# Shaping an antibody against a bacterial dehydratase

The starting design is an antibody Fv whose VH and VL loops rest on a mostly helical face of a putative bacterial pterin-4-alpha-carbinolamine dehydratase. All structures and effects on binding described here come from computer prediction, not from laboratory measurement.

The target sequence: MADKMDARQIKEALASLPGWRLNEAYTGIKGDKSPHDAIERAFDFPDFSAAWGFMNRCALEAEKGDHHPDWSNCYNQVVVRLTTHHCGGVSELDFALARRMNAFCNQR

The starting design: VH: EVQLLESGPGLVKPSQTLSLTCTVSGGSISNILYAWSWIRQHPGKGLEWIGYIYYDGDASYNPSLKSRVAMSVDTSKNQFSLTLSSVTAADTAVYYCARLGLAYLEFDIWGQGTLVTVSS VL: DIQMTQSPSSLSASVGDRVTIACRASQSISKNLNWYQQKPGKAPKLLIYAASTLQSGVPSRFSGSGSGTDFTLTISSVRPEDFATYFCQQGFTDLPTFGQGTKVDIK

The two are predicted to dock like this:
């Protein structure tokens, strides 16, 4: 089981993870959950096909790890929020997936 | 308990290709929390990172070695491998495999190391 | 890439001494600094990650501190099993780099 990270640990780990930020008051994709920590990033692509290809790679990675993002896509933009439900905040699972997402984004 | 073990020839002739394999036991190489790395240590010297690889073959290499190094992964055997081409005596070192944590980029589990000597 | 410089290169200590090892990064790495212990003929062993967090199973006499460019590993009361070489490593970029090492010898 991945352990919940406190805000200091999250901010320290974020220093090495370009484009991601801490959201200390995330309420879930529908806005219906109690505020909790998440890490989030918006990705921009040249077009929908590139954004969708990115999301497909991320989806396969997420399914492999049984750890899925809260995310949305509008045309060339993908907005991602990562949080670990069973610990009530951010864990190393969120960082592992975020690093893979950054790597996928950089592989054109 | 997760353990890593290096295997491969201990003696390689100059200009040949060095090949090493790391076998992971007690855990899965496909665990997405980790990447898998090779690190070497020249006699009497410090540590030099060679590269790391994810379970799906996505790899990153030390720029100083990138033209000669390749890494691969075989998830069915729970192994990952290193090749280093066109070796010289300067490549003589103890080669370690190590598990890389992705939150802090820490090498939390190491193999015992294997000495590779490059000699005529 | 980020260069890591350790000081001193070597030191001698008696059992029970307080030992302090410094590590300096060529640019700010926040707290993304890890420490390793290596005994002769053995692989390195992770001691501390994120500058100050002890790895599971590491004795509490080891501690780490620092942020930015300057970091310290401290052994509060050195024991015979602590005579080894210590390495720092930055985990700030996707190009991990190590310090050159600090050898701690018995006096």
């Amino acid at each position: 089981m991945a352990d919940k990270m406190d805000a200091r640990q999250i901010k320290e780990a974020l220093a090495s993870l370009p484009g991601w930020r801490l959201n200390e008051a995330y309420t879930g994709i529908k806005g219906d959950k109690s505020p909790h920590d998440a890490i989030e990033r918006a990705f921009d692509f040249p077009d929908f096909s590139a954004a969708w290809g990115f999301m497909n790679r991320c989806a396969l990675e997420a399914e492999k790890g049984d750890h899925h993002p809260d995310w949305s896509n509008c045309y060339n933009q993908v907005v991602v929020r990562l949080t670990t439900h069973h610990c009530g905040g951010v864990s190393e699972l969120d960082f592992a997936l975020a690093r893979r997402m950054n790597a996928f984004c950089n592989q054109r | 308990e997760v353990q890593l073990l290096e295997s491969g020839p201990g003696l390689v002739k100059p200009s040949q290709t060095l090949s090493l394999t790391c076998t992971v036991s007690g855990g899965s190489i496909s665990n997405i929390l980790y990447a898998w790395s090779w690190i070497r240590q020249h006699p009497g010297k410090g540590l030099e990172w060679i590269g790391y690889i994810y379970y799906d073959g996505d790899a990153s290499y030390n720029p100083s070695l990138k033209s000669r190094v390749a890494m691969s992964v075989d998830t069915s055997k729970n192994q990952f491998s290193l090749t280093l081409s066109s070796v010289t005596a300067a490549d003589t070192a103890v080669y370690y495999c190590a598990r890389l944590g992705l939150a802090y980029l820490e090498f939390d589990i190491w193999g015992q190391g294997t000495l590779v000597t490059v000699s005529s | 890439d980020i260069q890591m410089t350790q000081s001193p290169s070597s030191l001698s200590a008696s059992v029970g001494d307080r030992v302090t090892i410094a590590c300096r990064a060529s640019q700010s790495i926040s707290k993304n600094l890890n420490w390793y212990q290596q005994k002769p003929g053995k692989a390195p062993k992770l001691l501390i990650y994120a500058a100050s967090t002890l790895q599971s199973g590491v004795p509490s006499r080891f501690s780490g501190s620092g942020s930015g460019t300057d970091f310290t590993l401290t052994i509060s009361s050195v024991r015979p099993e602590d005579f080894a070489t210590y390495f720092c490593q930055q985990g700030f970029t996707d190009l991990p780099t190590f310090g050159q090492g600090t050898k701690v010898d018995i006096k």

Residues are numbered sequentially along each chain, not by an antibody scheme, and binder residues are marked VH or VL.

In the first VH loop, Ile32 lies against target Gly65 and Leu33 against target Glu92 and Leu93. The second VH loop sets Tyr54, Asp56 and Asp58 around target Arg100, while VH Tyr55 meets target Glu61 and Lys64. The third, from VH Leu102 to Leu105, covers target Ala13, Phe95, Ala96 and Arg99. Alongside, VL Lys31 pairs with target Glu12, and VL Phe92 rests on target Ala15.

## Around target Leu93, Arg99 and Arg100

What happens on changing VH aspartate 58 to isoleucine? Computed binding goes down. The aspartate forms a salt bridge with target Arg100 and a hydrogen bond with target Gln107, and a hydrocarbon side chain can make neither. The mutant has no reliable modelled position, so what isoleucine offers in exchange is unclear.

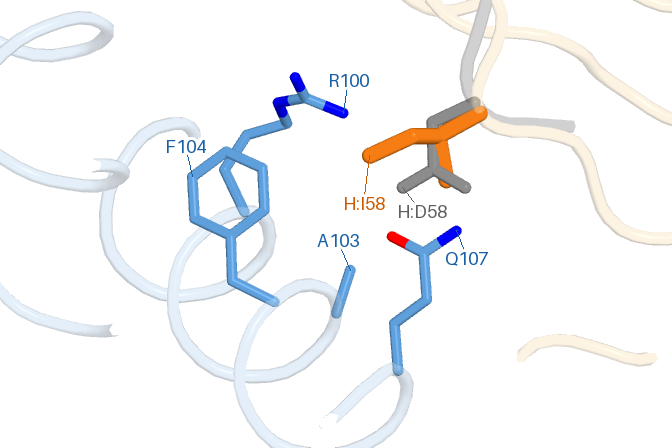
VH aspartate 58 (gray) to isoleucine (orange), with target Arg100, Ala103, Phe104 and Gln107 in blue. Only one of the repeated predictions is pictured each time, with dashes for its possible hydrogen bonds; some don't hold up in repeat predictions, and the text doesn't count them.

How about VH leucine 33 to isoleucine together with VH leucine 105 to phenylalanine? The modelled interaction gets much weaker, and its geometry becomes uncertain. VH Leu33 had fitted against target Glu92 and Leu93, and VH Leu105 against target Arg99. Both replacements are still hydrophobic, which suggests a problem of shape at one or both sites.

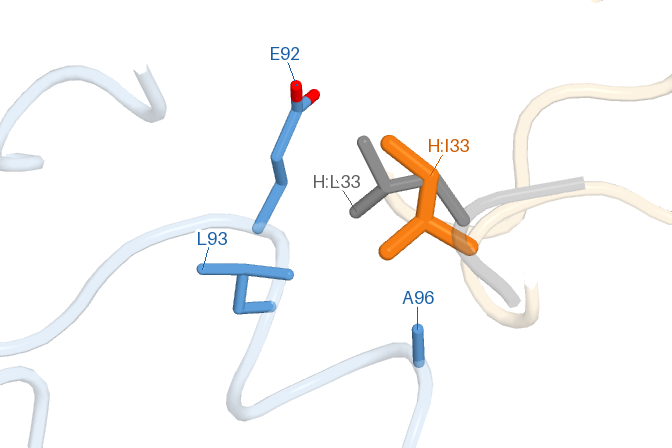
VH leucine 33 to isoleucine, overlaid on the earlier pose beside target Glu92, Leu93 and Ala96.

What does VL aspartate 94 to glutamate do? It is predicted to improve binding, and this mutant becomes the working design. The aspartate has no consistent partner on the target, whereas glutamate lies along target Arg99 and forms a salt bridge with it. The charge is the same, so the extra methylene probably supplies the missing reach.

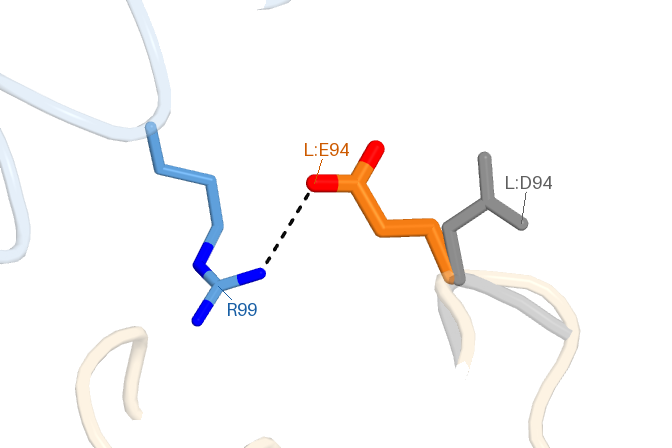
VL aspartate 94 to glutamate, next to target Arg99.

## The third VH loop and its surroundings

What follows from VH isoleucine 32 to tyrosine, VH alanine 103 to methionine and VL phenylalanine 92 to glutamine? This is a far poorer predicted binder, with no dependable placement. The original residues touch target Gly65, Phe95 and Ala15, respectively. Added bulk at the VH sites or added polarity at the VL site could be responsible, but their effects cannot be separated.

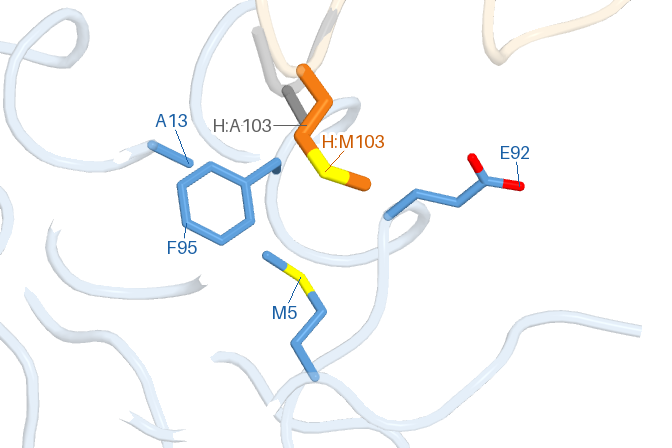
VH alanine 103 to methionine, among target Met5, Ala13, Glu92 and Phe95.

And VH alanine 103 to serine alone? Computed binding falls sharply. Alanine's methyl group sits against target Phe95, and serine adds only a hydroxyl. That polar group may be awkward in the present surroundings, but the modelled complex is too uncertain to show why.

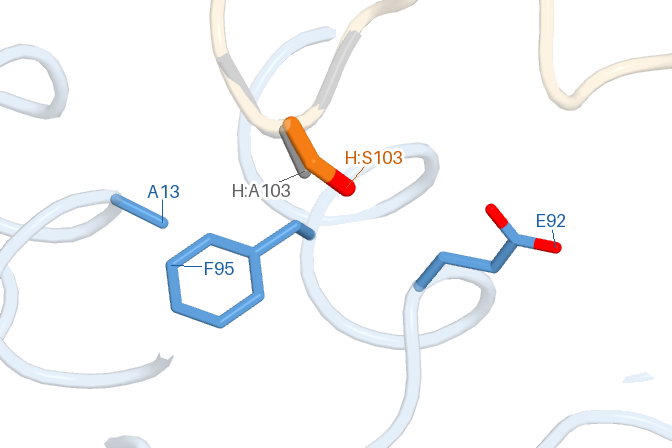
VH alanine 103 to serine, with target Ala13, Glu92 and Phe95.

How does the design respond to VH serine 30 to arginine, VH tyrosine 54 to phenylalanine and VH tyrosine 104 to methionine? The mutant is far inferior by the score. Beforehand, the serine only grazes target Lys64, while the tyrosines lean on target Arg100 and Ala13. No trustworthy arrangement emerges afterward. Charge repulsion near the lysine is one possible cause, and altering either tyrosine is another.

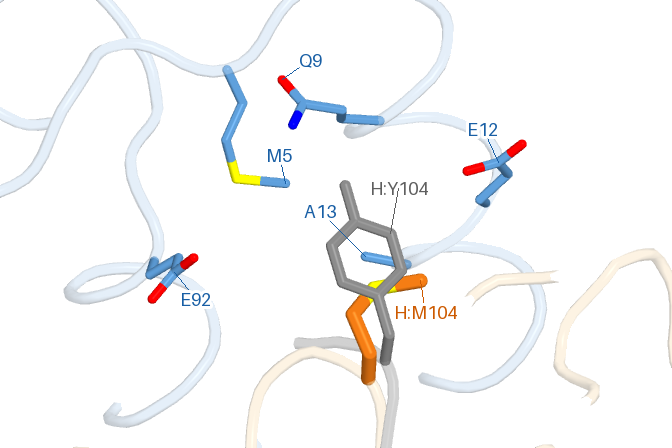
VH tyrosine 104 to methionine, near target Met5, Gln9, Glu12 and Ala13.

## The arginine-rich patch and the VL edge

What comes of VH aspartate 56 to asparagine, VL serine 30 to lysine and VL phenylalanine 92 to tyrosine? Together they are predicted to impair binding severely, leaving the new contacts unresolved. Although close to the like-charged target Glu61, VH Asp56 makes salt bridges with target Arg57 and Arg100, which neutral asparagine cannot keep. The two VL substitutions, both near target Ala15, may also contribute.

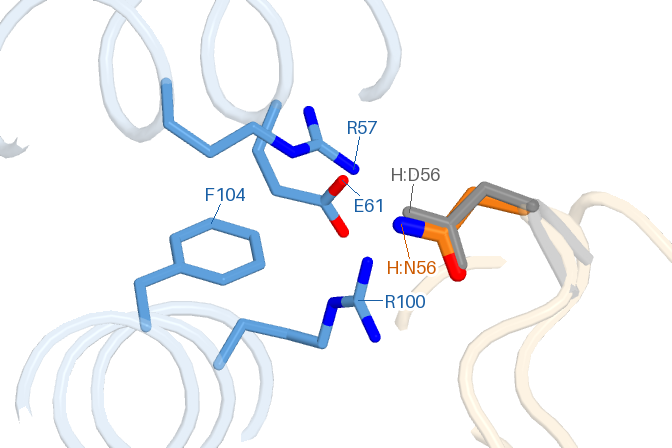
VH aspartate 56 to asparagine, superimposed on the earlier pose with target Arg57, Glu61, Arg100 and Phe104.

Where does VH aspartate 58 to tyrosine lead? The modelled interaction gets weaker. The ring settles against target Ala103 and Gln107, but the salt bridge to target Arg100 and the hydrogen bond to Gln107 disappear. VL Glu94 also loses its packing against target Arg99. The new contacts apparently do not repay these losses.

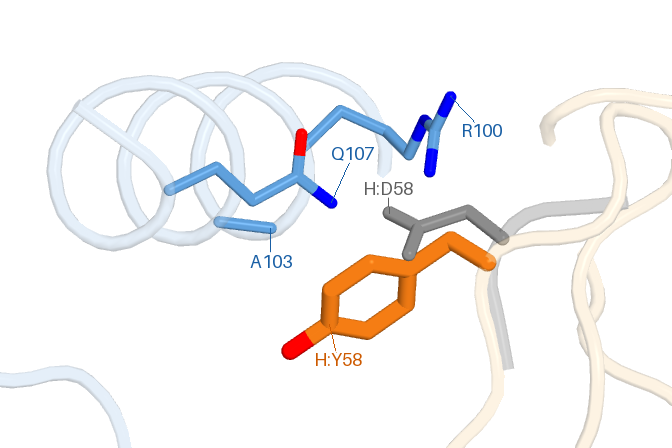
VH aspartate 58 to tyrosine, beside target Arg100, Ala103 and Gln107.

Does VH leucine 105 to isoleucine make a difference? It gives a much poorer predicted binder that cannot be placed with confidence. Leucine lies against target Arg99, whose side chain has a hydrocarbon stretch suited to such contact. Isoleucine is the same size but branches nearer the backbone, so exact shape seems to matter here.

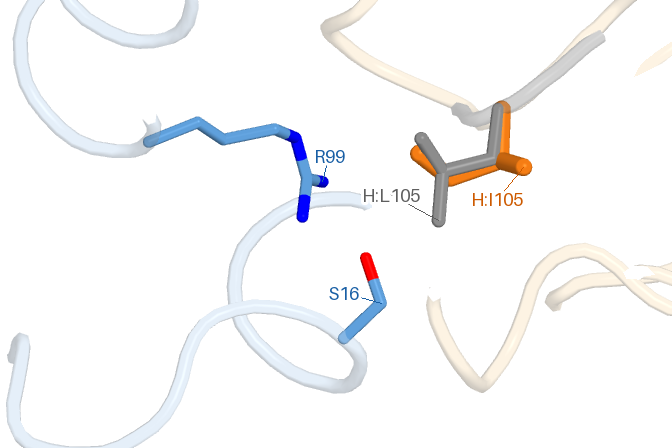
VH leucine 105 to isoleucine, with target Ser16 and Arg99.

What about VH aspartate 58 to serine, VL phenylalanine 92 to leucine and VL glutamate 94 to tryptophan? Computed binding drops steeply, and no clear binding mode remains. The substitutions remove acidic partners of target Arg100 and Arg99, along with the ring on target Ala15. Losing the salt bridges is a plausible cause, though no substitution is isolated.

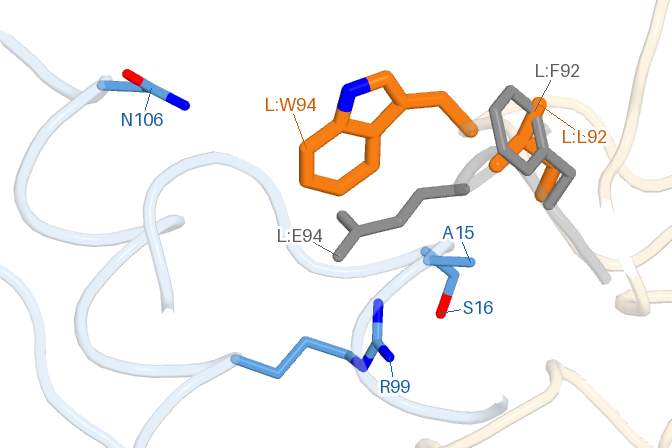
VL phenylalanine 92 to leucine and glutamate 94 to tryptophan, laid over the earlier pose near target Ala15, Ser16, Arg99 and Asn106.

## The flanks at target Ser16, Glu61 and Phe104

How does VL asparagine 32 to leucine fare? The modelled interaction gets stronger, and leucine joins the working design. Asparagine's hydrogen bond to the backbone of target Glu12 gives way to packing against target Ala15 and Ser16. Elsewhere, VH Ile32 gains contact with target Leu93. The small side chains on this stretch of helix probably leave a surface that leucine covers well.

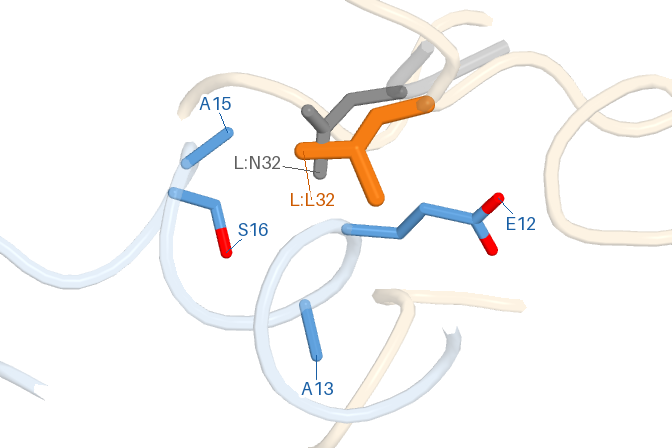
VL asparagine 32 to leucine, alongside target Glu12, Ala13, Ala15 and Ser16.

What is the effect of VH tyrosine 55 to lysine? It is predicted to impair binding greatly. Tyrosine hydrogen-bonds to target Glu61 and rests against both that residue and target Lys64. Lysine could in principle pair with the glutamate, but it lacks the flat ring and may be repelled by the target's lysine. The mutant's structure is too doubtful to settle this.

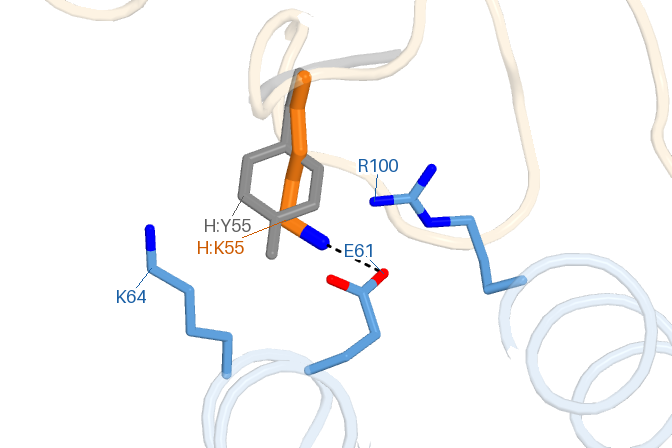
VH tyrosine 55 to lysine, near target Glu61, Lys64 and Arg100.

What if VH aspartate 58 to isoleucine and VH alanine 103 to serine are combined with VL glycine 91 to alanine? Computed binding goes up, and all three enter the working design. VH Ile58 trades the aspartate's polar bonds for packing against target Phe104 and Gln107. VH Ser103 only brushes its neighbours, including target Phe95, and VL Ala91 skims target Ser16 as glycine did. Packing is lost between VH Ile32 and target Leu93, and between VL Glu94 and target Arg99.

Both VH substitutions were unfavorable alone in earlier designs, and the contacts do not explain the reversal. They may depend on each other, on VL Ala91 or on substitutions adopted since, such as VL Leu32.

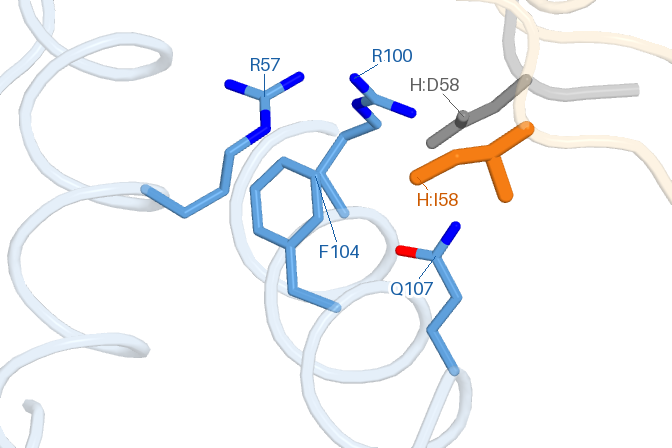
VH aspartate 58 to isoleucine, with target Arg57, Arg100, Phe104 and Gln107.

## Target Lys64 and the N-terminal helix

What results from VH isoleucine 32 to threonine, VH leucine 33 to threonine and VH tyrosine 104 to aspartate? The mutant is a far poorer predicted binder. VH position 32 shifts from target Gly65 to Glu61 and Lys64, and VH position 33 from target Glu92 and Leu93 to Ala96. VH Tyr104 had touched target Ala13 and hydrogen-bonded to the backbone of target Gln9, while aspartate finds no lasting partner. VH Ser103 gains contact with target Glu92, but the combined loss of hydrophobic surface probably outweighs it.

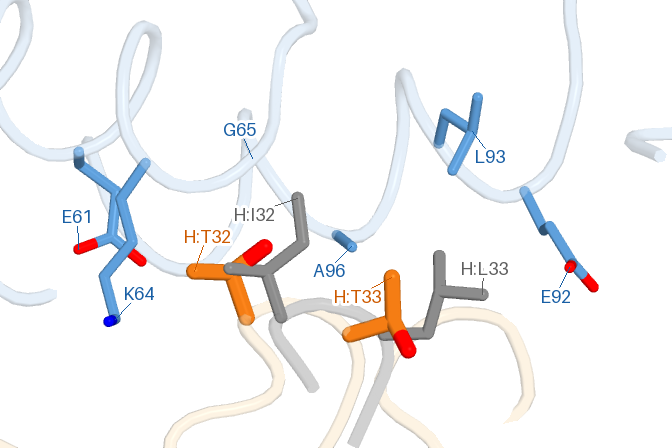
VH isoleucine 32 and leucine 33 each to threonine, among target Glu61, Lys64, Gly65, Glu92, Leu93 and Ala96.

How does VH tyrosine 55 to asparagine compare? It is much inferior by the score. Asparagine makes only glancing contact with target Glu61, Lys64 and Arg100, losing tyrosine's hydrogen bond and packing, although VH Ile32 regains target Leu93. Taken with the lysine mutant, this suggests that a polar group is not enough without the ring.

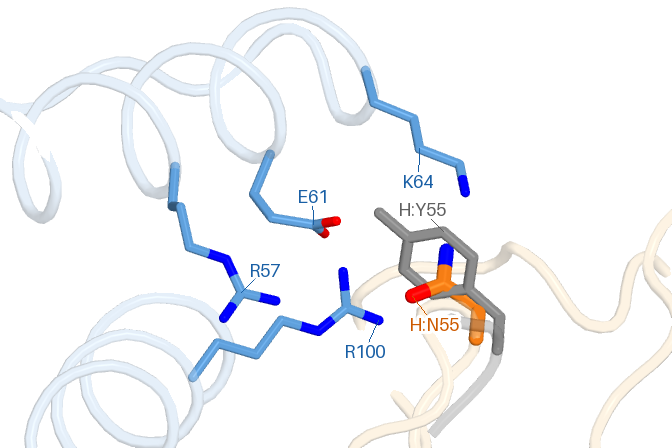
VH tyrosine 55 to asparagine, beside target Arg57, Glu61, Lys64 and Arg100.

What do VH tyrosine 104 to phenylalanine and VL proline 96 to phenylalanine bring? They are predicted to improve binding, and both are carried forward. VH Phe104 gives up the hydrogen bond to the backbone of target Gln9, but extends its packing from target Ala13 to Met5 and Gln9. VH Ser103 also gains a backbone hydrogen bond to target Arg99. VL Phe96 has no stable contact with the target, so any contribution is probably indirect, and the credit belongs to the pair.

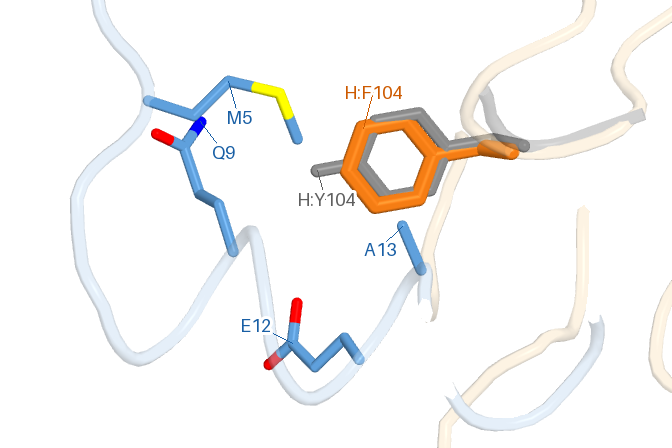
VH tyrosine 104 to phenylalanine, with target Met5, Gln9, Glu12 and Ala13.

And VH serine 30 to aspartate with VL phenylalanine 92 to leucine? Computed binding is about the same, so the working design stays as it is. Aspartate turns a faint contact with target Lys64 into a salt bridge, and leucine rests on target Ala15 as phenylalanine did. The two effects may each be small, or they may cancel.

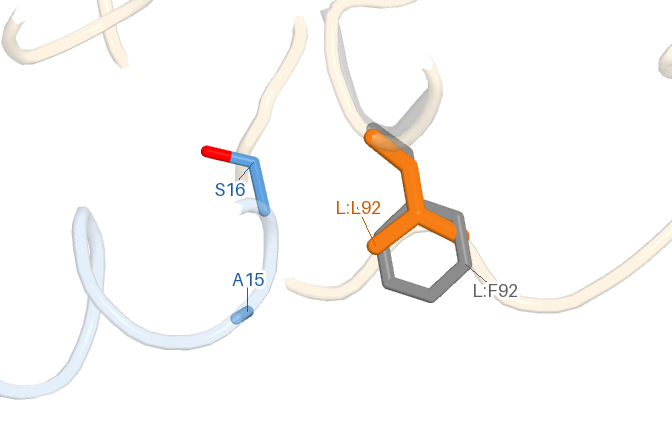
VL phenylalanine 92 to leucine, next to target Ala15 and Ser16.

## The interface as a whole

The best design overall carries VH Ile58, Ser103 and Phe104 with VL Leu32, Ala91, Glu94 and Phe96. It is a far better predicted binder than the start, and its interface is modelled with confidence.

Its sequence: VH: EVQLLESGPGLVKPSQTLSLTCTVSGGSISNILYAWSWIRQHPGKGLEWIGYIYYDGIASYNPSLKSRVAMSVDTSKNQFSLTLSSVTAADTAVYYCARLGLSFLEFDIWGQGTLVTVSS VL: DIQMTQSPSSLSASVGDRVTIACRASQSISKLLNWYQQKPGKAPKLLIYAASTLQSGVPSRFSGSGSGTDFTLTISSVRPEDFATYFCQQAFTELFTFGQGTKVDIK

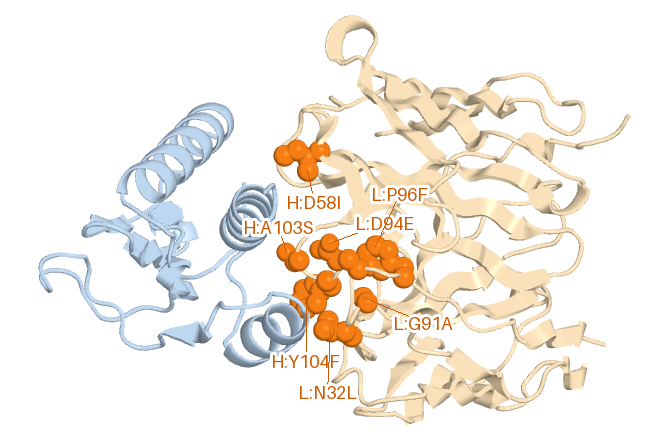
The final complex, with the target in pale blue, the binder in pale orange and side chains that differ from the start as orange spheres.

The predictions favor acidic partners for the target's arginines: VL Glu94, long enough to reach target Arg99, and probably VH Asp56, between target Arg57 and Arg100. Target Arg99 is also held by packing from VH Leu102 and Leu105 and by backbone hydrogen bonds from VH Leu102 and Ser103. At target Glu61 and Lys64, the preferred partner is VH Tyr55, with both a ring and a hydroxyl.

Along the target's N-terminal helix, the predictions favor hydrophobic cover from VL Leu32, VH Phe104 and a nonpolar side chain at VL position 92. VH Ile32 and Leu33 give similar cover near target Gly65 and Leu93. VH Ile58 and Ser103 are favored only in the combination and background that include VL Ala91 and Leu32.

The modelled results argue against lysine or asparagine at VH position 55, isoleucine at VH position 105, tyrosine at VH position 58, and making several hydrophobic contacts polar at once. What they favor is well-placed negative charge at the arginines, flanked by closely fitting aromatic and aliphatic side chains.